The target is a DUF91 domain-containing protein from a marine sediment metagenome, and the sequence used here may be a single domain of it. Its binding site combines nonpolar helix surfaces with charged residues on neighboring strands and loops.

Target sequence: MPQEFTHLLPLERPIWARYLAATTEEFLSLVYDLHLGEGAPVDPALSTGTQAIIAAVSRKRVDVIGETASSIIIFEVKPRAGMGAMGQLLNYRALYLRERRPTKPLRMMVVCERVEPDVTRTYGQYGIEIALV

The starting design is an 81-residue minibinder with four helices: DPDREAGFRFLEEYYGVTLEDVYDYAKMNAEIYLEYIRGQIEFFRRLAEAAPDEAARRLFRAVENAYREVEELIEEIKAAQ

Predicted complex (target, then binder):
Amino acid sequence: MPQEFTHLLPLERPIWARYLAATTEEFLSLVYDLHLGEGAPVDPALSTGTQAIIAAVSRKRVDVIGETASSIIIFEVKPRAGMGAMGQLLNYRALYLRERRPTKPLRMMVVCERVEPDVTRTYGQYGIEIALV
Amino acid sequence: DPDREAGFRFLEEYYGVTLEDVYDYAKMNAEIYLEYIRGQIEFFRRLAEAAPDEAARRLFRAVENAYREVEELIEEIKAAQ
């Protein structure tokens, strides 16, 4: 059955597909487009319906959450891993911990075709794994 | 323009659209990326049309317009290849 990658950008889908084909991780589940956080701040004077719509369309979106027997992995999929993907992963980790309170170790991984040279060491310092595909 | 600033801030903060990403994806395949961006334009256009009040309409129009600027940039990148 085709996996629905509906919320990955179309150009991210082949990158993710290559990762899945090559990985030795044994996933119990894969969740796409997990919404975290409260979304954009909204004026409380707006109607409740308006506040809800703005929040719904502005919540943070995690590309993929993968659960293995021993861990939960937060994935970001990019053609090039740079400062942007690093910031996204760190933010998603903080939100996931707050909202989901996992009992398994939480890992962060960027799946990418290339890594910006100046950020590689910093990825290691923050414990972000790199999957080059 | 405060609406334009709000639109681009929304895109960057909540949709992760940055200049670097636009260039990367457009260079990979501008036609596929344009198809996605046009879908986003239509999505926010419909949200603005269905907006229950002026504040929501103004925000969604600002986001729609920011995506239209992204569309224009992708066309420029495509033409330069």
């Amino acid at each position: 059955m085709p996996q629905e990658f509906t919320h990955l950008l179309p150009l991210e889908r082949p990158i993710w597909a290559r990762y899945l084909a090559a990985t030795t991780e044994e996933f119990l589940s894969l969740v796409y487009d997990l919404h975290l956080g409260e979304g954009a701040p909204v004026d409380p004077a707006l109607s409740t319906g308006t506040q809800a719509i703005i929040a719904a369309v502005s919540r943070k979106r995690v590309d993929v959450i993968g659960e293995t027997a021993s861990s939960i992995i937060i994935f970001e999929v990019k053609p090039r891993a740079g400062m942007g993907a690093m910031g996204q992963l760190l933010n998603y980790r903080a939100l996931y911990l707050r909202e989901r309170r996992p009992t398994k170790p939480l890992r962060m991984m960027v799946v990418c075709e290339r890594v910006e040279p100046d950020v590689t060491r910093t990825y290691g310092q923050y414990g972000i794994e790199i999957a080059l595909v | 323009d405060p609406d334009r600033e709000a639109g681009f801030r929304f895109l960057e903060e909540y949709y992760g659209v940055t200049l670097e990403d636009v260039y990367d994806y457009a260079k990979m395949n501008a036609e596929i990326y344009l198809e996605y961006i046009r879908g986003q334009i239509e999505f926010f256009r419909r949200l603005a049309e269905a907006a229950p009040d002026e504040a929501a309409r103004r925000l969604f129009r600002a986001v729609e317009n920011a995506y239209r600027e992204v569309e224009e940039l992708i066309e420029e990148i495509k033409a330069a290849q």

All structures and binding outcomes here are computed, with no experimental measurement behind them. Each mutant is built from the current lead, initially the starting design, and compared with it.

## Mutant 1

The binder takes Asp24 to Leu, Tyr25 to Phe, Pro52 to His and Ala56 to His. Asp24 forms a salt bridge with target Arg80. Tyr25 lies against target Leu9, Leu11, Glu12 and Pro79 and hydrogen-bonds to Glu12. Pro52 touches target Thr50 and Ile53, while Ala56 grazes Thr50.

The computed result is much weaker binding, with no reliable placement on the target. Losing both a carboxylate and a hydroxyl may strip helix 2 of its polar anchors.

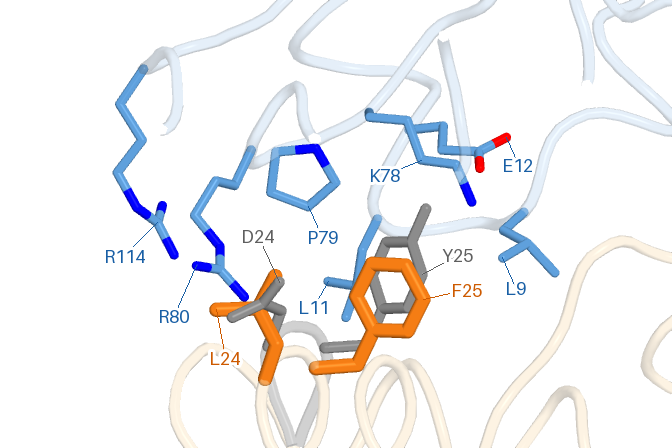
Tyr25 to Phe and Asp24 to Leu, overlaid on the earlier pose near target Glu12 and Arg80, with old side chains gray, new ones orange and target residues blue. Here and below, any dashes link polar atoms that lie close in one sampled model; the text counts only contacts that most of the models share.

## Mutant 2

The substitutions are Glu20 to Gly, Ile32 to Val and Asp53 to Trp. Glu20 brushes target Arg80, Ile32 rests on target Pro10 and Leu11, and Asp53 hydrogen-bonds to target Thr50.

Predicted affinity falls far below the current lead's, and the binder's position is uncertain. Tryptophan cannot accept a hydrogen bond as aspartate does, and glycine may loosen helix 2.

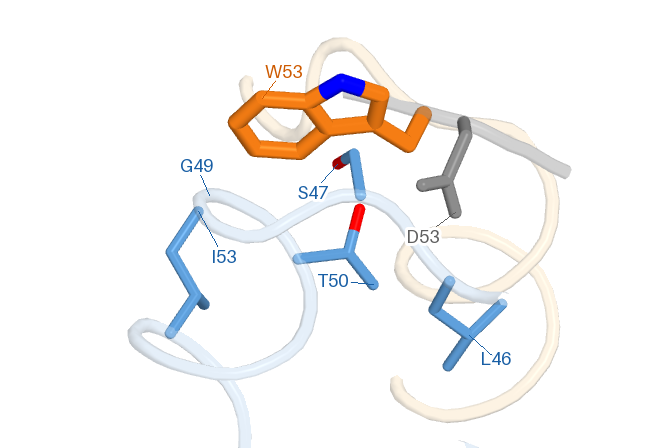
Asp53 to Trp beside target Leu46, Ser47 and Thr50.

## Mutant 3

This mutant combines Phe10 to Val, Glu13 to Asp, Asn29 to Phe and Asp53 to Tyr. Phe10 covers target Val57 and Ser58, and Glu13 makes a salt bridge and a backbone hydrogen bond with target Lys60. Asn29 touches target Leu11, and Asp53 bonds to target Thr50.

Swap these in and the modelled binder ends up far weaker, without a dependable pose. The shorter side chains on helix 1 may no longer reach their partners.

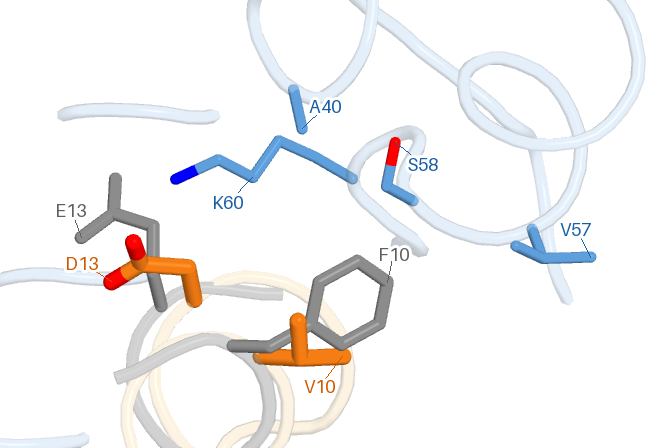
Glu13 to Asp and Phe10 to Val, overlaid on the earlier pose near target Val57, Ser58 and Lys60.

## Mutant 4

The only substitution is Tyr36 to Phe, where helix 3 meets target Leu9 and Pro10.

Computed binding is essentially unaltered, and the current lead stays. Phenylalanine keeps both contacts, suggesting that the hydroxyl is dispensable. Elsewhere, binder Glu20 gains a salt bridge to target Arg80, while binder Glu13 trades its backbone hydrogen bond with target Lys60 for packing.

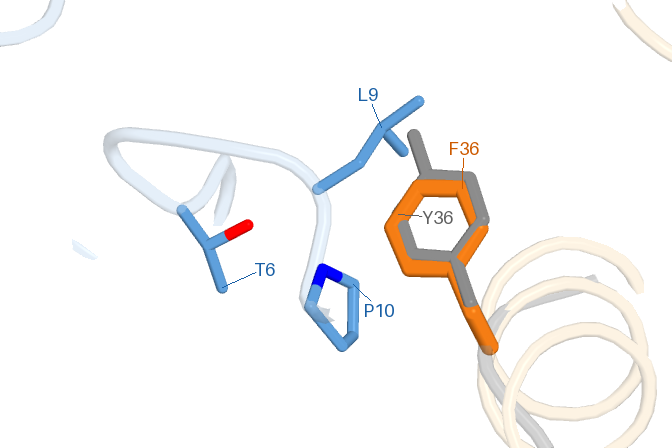
Tyr36 to Phe against target Leu9 and Pro10.

## Mutant 5

Next come Tyr14 to Phe, Asp21 to Ala and Phe43 to Lys. Tyr14 nestles among target Gly39, Ala40, Ser58 and Lys60, Asp21 pairs with target Lys78, and Phe43 just reaches target Val57.

Predicted affinity is diminished, and no trustworthy pose emerges. Alanine cannot form the salt bridge, and lysine probably suits a nonpolar neighbor poorly, but the three effects cannot be separated.

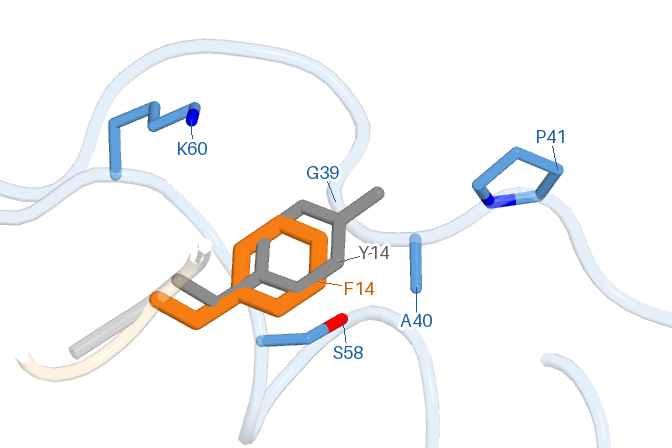
Tyr14 to Phe near target Gly39, Ala40, Ser58 and Lys60.

## Mutant 6

Ile32 to Val now appears alone, trimming the side chain that rests on target Pro10 and Leu11.

The mutant is expected to bind much like the current lead and is not adopted. Valine reaches both residues, and binder Glu20 again pairs with target Arg80. The large loss in mutant 2 therefore probably involved its other substitutions.

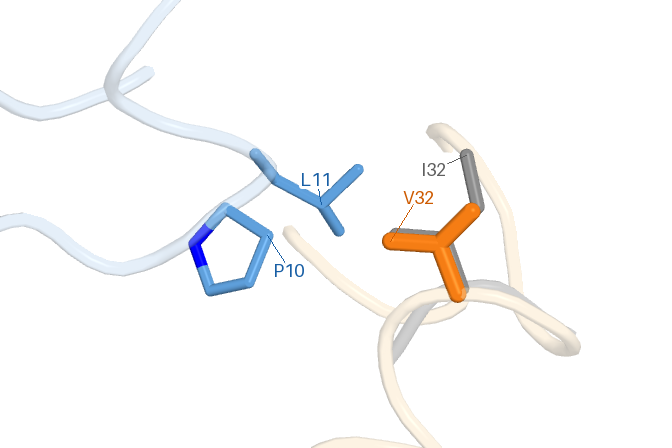
Ile32 to Val against target Pro10 and Leu11.

## Mutant 7

The substitution is Tyr15 to Arg, on helix 1. The tyrosine hydrogen-bonds to the backbone of target Val57, and both leans on and hydrogen-bonds to target Arg61.

The calculation gives much tighter binding, making this the current lead. Arginine keeps the bond to Val57 but puts a positive charge near Arg61. Binder Phe44 gains contact with target Val57, and binder Asp53 with target Leu46. Meanwhile, binder Glu13 loses its salt bridge to target Lys60, and binder Tyr14 leaves target Gly39 and Lys60. The binder may seat slightly differently, but these contacts do not readily explain so large a gain.

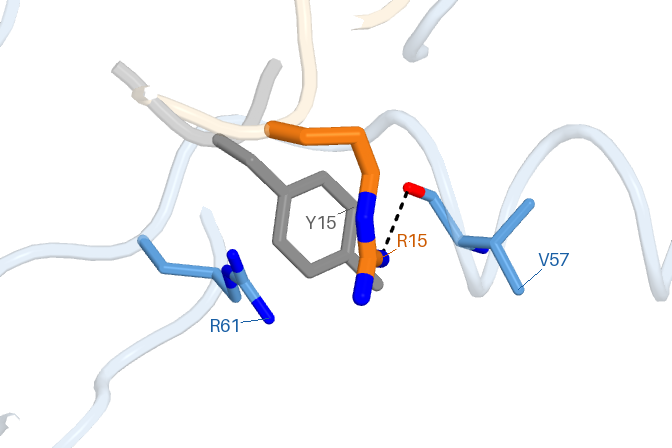
Tyr15 to Arg beside target Val57 and Arg61.

## Mutant 8

Here the binder takes Arg15 to Met, Tyr25 to Glu and Leu47 to Met. Arg15 bonds to the backbone of target Val57, Tyr25 occupies the patch around target Leu11 and Glu12, and Leu47 touches target Ile53.

Modelled affinity drops sharply, leaving the pose unresolved. Methionine cannot donate arginine's hydrogen bond, and glutamate would bring negative charge toward Glu12 and its nonpolar surroundings.

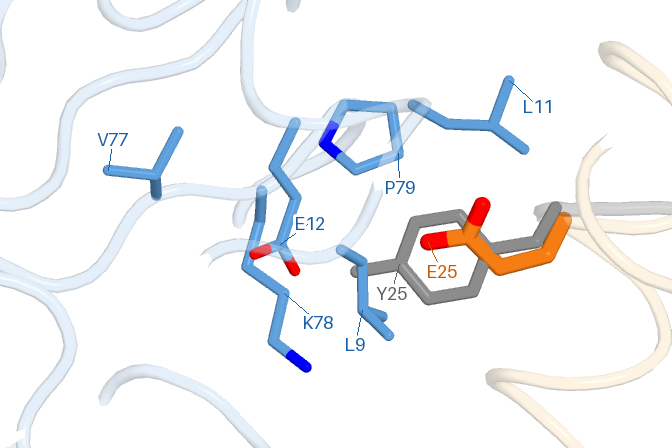
Tyr25 to Glu, overlaid on the earlier pose near target Leu9, Leu11, Glu12 and Pro79.

## Mutant 9

Tyr14 to Phe is tested alone. In the current lead, this tyrosine touches target Ala40 and Ser58.

With this swap, the binder is predicted to be weaker. Phenylalanine keeps both contacts, so they do not explain the loss. The hydroxyl appears to matter here, although it had no evident hydrogen bond to the target.

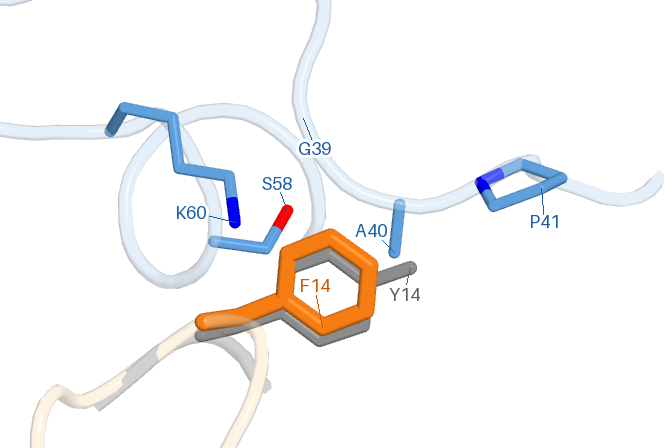
Tyr14 to Phe beside target Ala40 and Ser58.

## Mutant 10

The substitutions are Phe10 to Asp, Asp24 to Trp, Tyr25 to Phe and Ile32 to Phe. Phe10 covers target Val57 and Ser58, and Asp24 now pairs with both target Arg80 and Arg114. Tyr25 bonds to target Glu12, and Ile32 meets target Pro10 and Leu11.

Computed binding is far weaker, with no convincing arrangement of the complex. Plausible costs include a charge against Val57 and the loss of helix 2's bonds to Glu12 and the arginines.

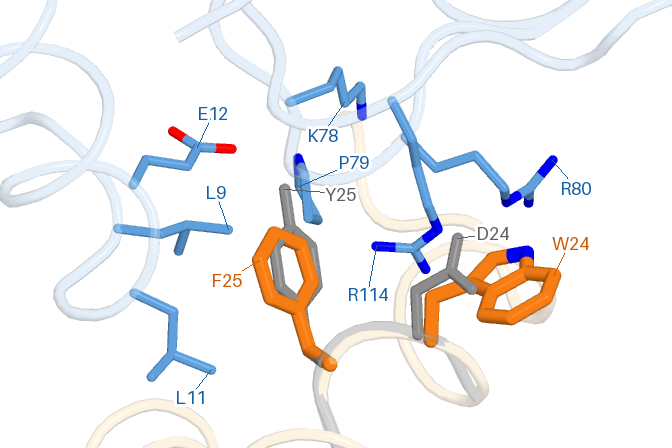
Tyr25 to Phe and Asp24 to Trp, overlaid on the earlier pose near target Glu12, Arg80 and Arg114.

## Mutant 11

This mutant carries Thr18 to Ser, Asp53 to Glu and Val63 to Ile. Only Asp53, in the loop before helix 4, steadily contacts the target, touching Leu46 and hydrogen-bonding to Thr50.

Predicted affinity improves, and all three substitutions enter the current lead. Glu53 keeps those contacts, lies against Thr50 and adds hydrogen bonds to the side chain and backbone of target Ser47. Its extra reach is a likely explanation, though Ser18 and Ile63, still without steady target contacts, could contribute indirectly.

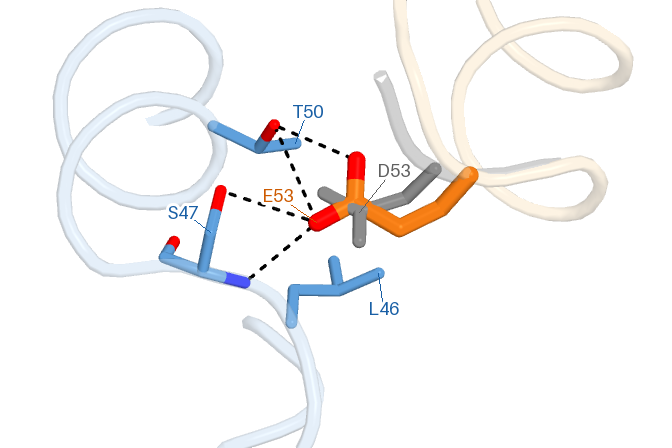
Asp53 to Glu among target Leu46, Ser47 and Thr50.

## Mutant 12

The substitution is Phe60 to Ala, on helix 4, where the ring lies across target Ile53 and Ile54.

Make this swap and the modelled binder becomes much weaker. Alanine has no lasting contact with the target. Binder Leu59 also loses target Ile54, and binder Tyr36 loses target Pro10, suggesting that the ring both covers a hydrophobic patch and steadies the wider interface.

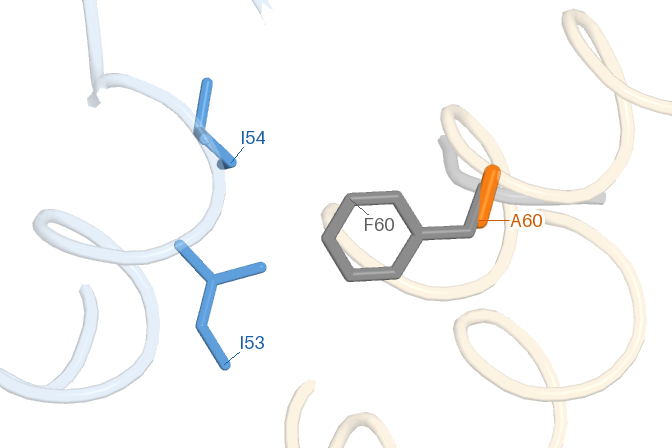
Phe60 to Ala opposite target Ile53 and Ile54.

## Mutant 13

The binder takes Pro2 to Arg, Lys27 to Gly, Ile32 to Val and Tyr36 to His. The first two positions have no steady target contact. Ile32 touches target Pro10 and Leu11, and Tyr36 touches target Leu9 and Pro10.

Binding is computed to be tighter, and this becomes the current lead. Val32 and His36 keep the same partners, Arg2 and Gly27 gain none, and binder Glu20 pairs with target Arg80. That bridge also appeared in mutants 4 and 6 without benefit, so the contacts leave this gain unexplained.

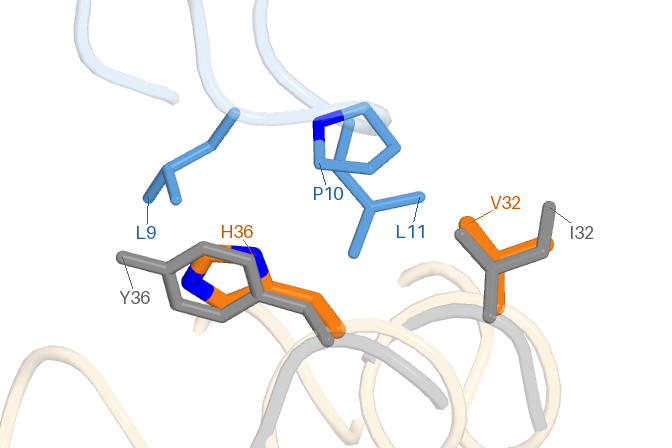
Ile32 to Val and Tyr36 to His against target Leu9, Pro10 and Leu11.

## Mutant 14

The substitutions are Tyr14 to Trp, Glu53 to Trp and Leu59 to Lys. Tyr14 touches target Ala40 and Ser58, Glu53 bonds to target Ser47 and Thr50, and Leu59 rests on target Ile54.

Expected affinity is greatly diminished, and the binder cannot be placed reliably. Trp53 cannot reproduce the carboxylate's bonds, Trp14 may crowd its site, and Lys59 would put charge beside a nonpolar residue.

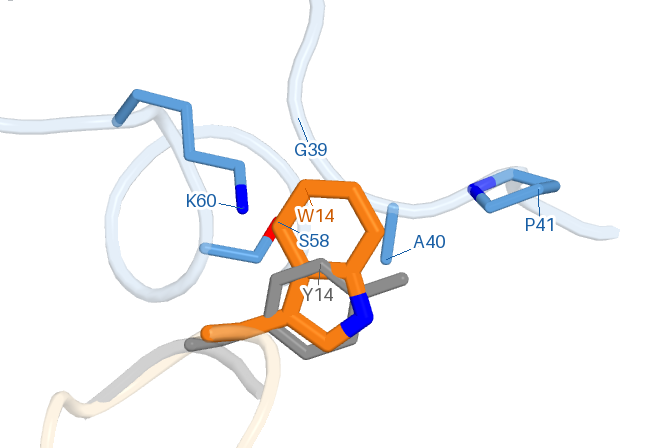
Tyr14 to Trp near target Gly39, Ala40 and Ser58.

## Mutant 15

This mutant combines Tyr14 to Val, Met28 to Arg and Asn29 to Phe. Tyr14 meets target Ala40 and Ser58, Met28 lies on target Leu11 and Pro79, and Asn29 only skims Leu11.

Together they yield a far weaker predicted binder. Val14 keeps only Ser58, and Arg28 exchanges its nonpolar contacts for a salt bridge with target Glu113. Phe29 settles against Leu11, but binder Val32 loses it. The new contacts apparently fail to repay the lost packing.

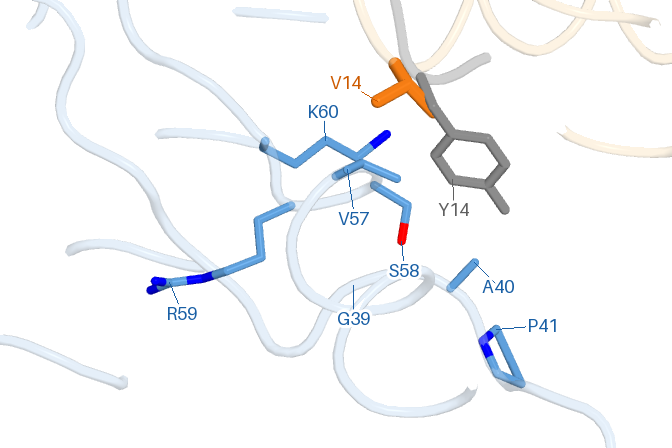
Tyr14 to Val near target Ala40 and Ser58.

## Mutant 16

Pro52 to Val changes a loop residue that, in the current lead, makes only glancing contact with target Thr50.

Computed binding is about the same, and the current lead stays. Valine makes no steady target contact, so this position probably contributes little.

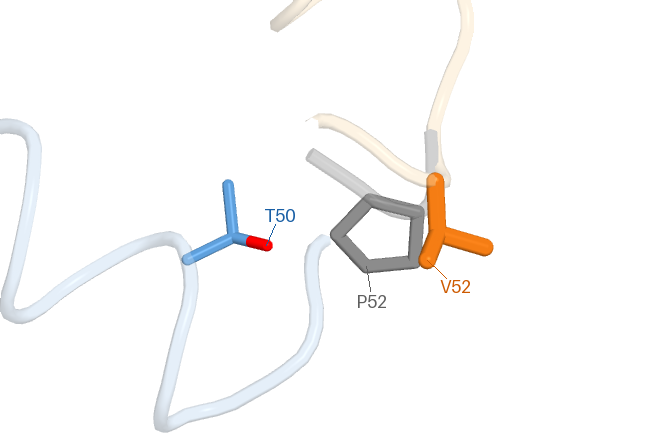
Pro52 to Val near target Thr50.

## Mutant 17

The substitutions are Phe10 to Leu, Phe44 to Val, Glu53 to Ile and Phe60 to Tyr. Phe10 and Phe44 both touch target Val57, Glu53 bonds to target Ser47 and Thr50, and Phe60 covers target Ile53 and Ile54.

Predicted affinity falls steeply, and the pose is uncertain. Smaller side chains may leave Val57 exposed, isoleucine cannot make glutamate's hydrogen bonds, and Tyr60 may bury a hydroxyl.

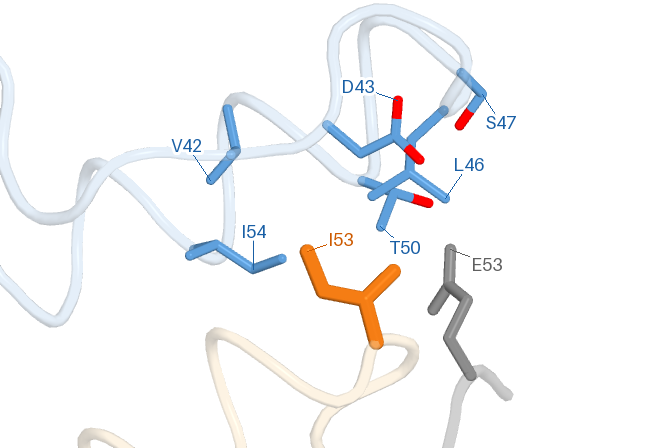
Glu53 to Ile near target Leu46, Ser47 and Thr50.

## What the predictions favor

The best design is mutant 13, which also carries the substitutions of mutants 7 and 11. It is predicted to bind far more tightly than the starting design, with a confidently modelled interface.

Final sequence: DRDREAGFRFLEEYRGVSLEDVYDYAGMNAEVYLEHIRGQIEFFRRLAEAAPEEAARRLFRAIENAYREVEELIEEIKAAQ

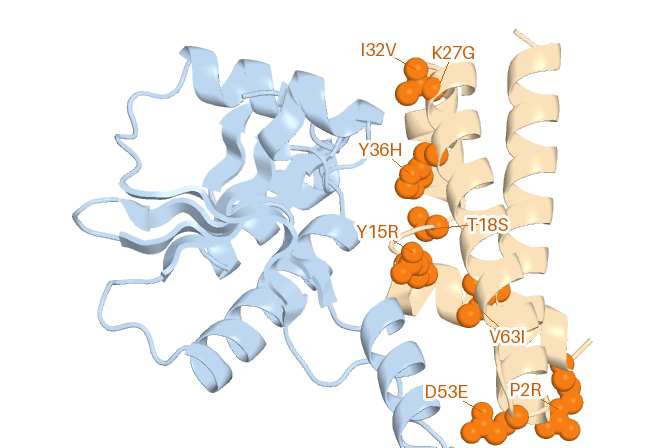
The final complex, with the target pale blue, the binder pale orange and side chains that differ from the start as orange spheres.

The predictions favor substantial nonpolar cover for target Ile53, Ile54 and Val57, supplied by binder Phe10, Phe43, Phe44, Leu47, Leu59 and Phe60. The evidence is clearest for Phe60. A second patch, target Leu9, Pro10, Leu11 and Pro79, takes binder Tyr25, Met28, Val32, Tyr33 and His36. It accepts isoleucine or valine at binder position 32 and several rings at 36.

On the binder's helix 1, the predictions favor tyrosine at 14 and arginine at 15, which bonds to the backbone of target Val57 despite the nearby Arg61. Binder Glu20, Asp21 and Asp24 complement target Lys78, Arg80 and Arg114, while binder Tyr25 bonds to target Glu12 and binder Glu53 reaches target Ser47 and Thr50. The support for these last polar contacts comes from combined substitutions, so it is less certain.

Avoid cutting binder Phe60 down to alanine or removing the hydroxyl of Tyr14, since each alone weakens predicted binding. More tentatively, avoid placing charges against the nonpolar patches or replacing the binder's acidic anchors with hydrophobic side chains.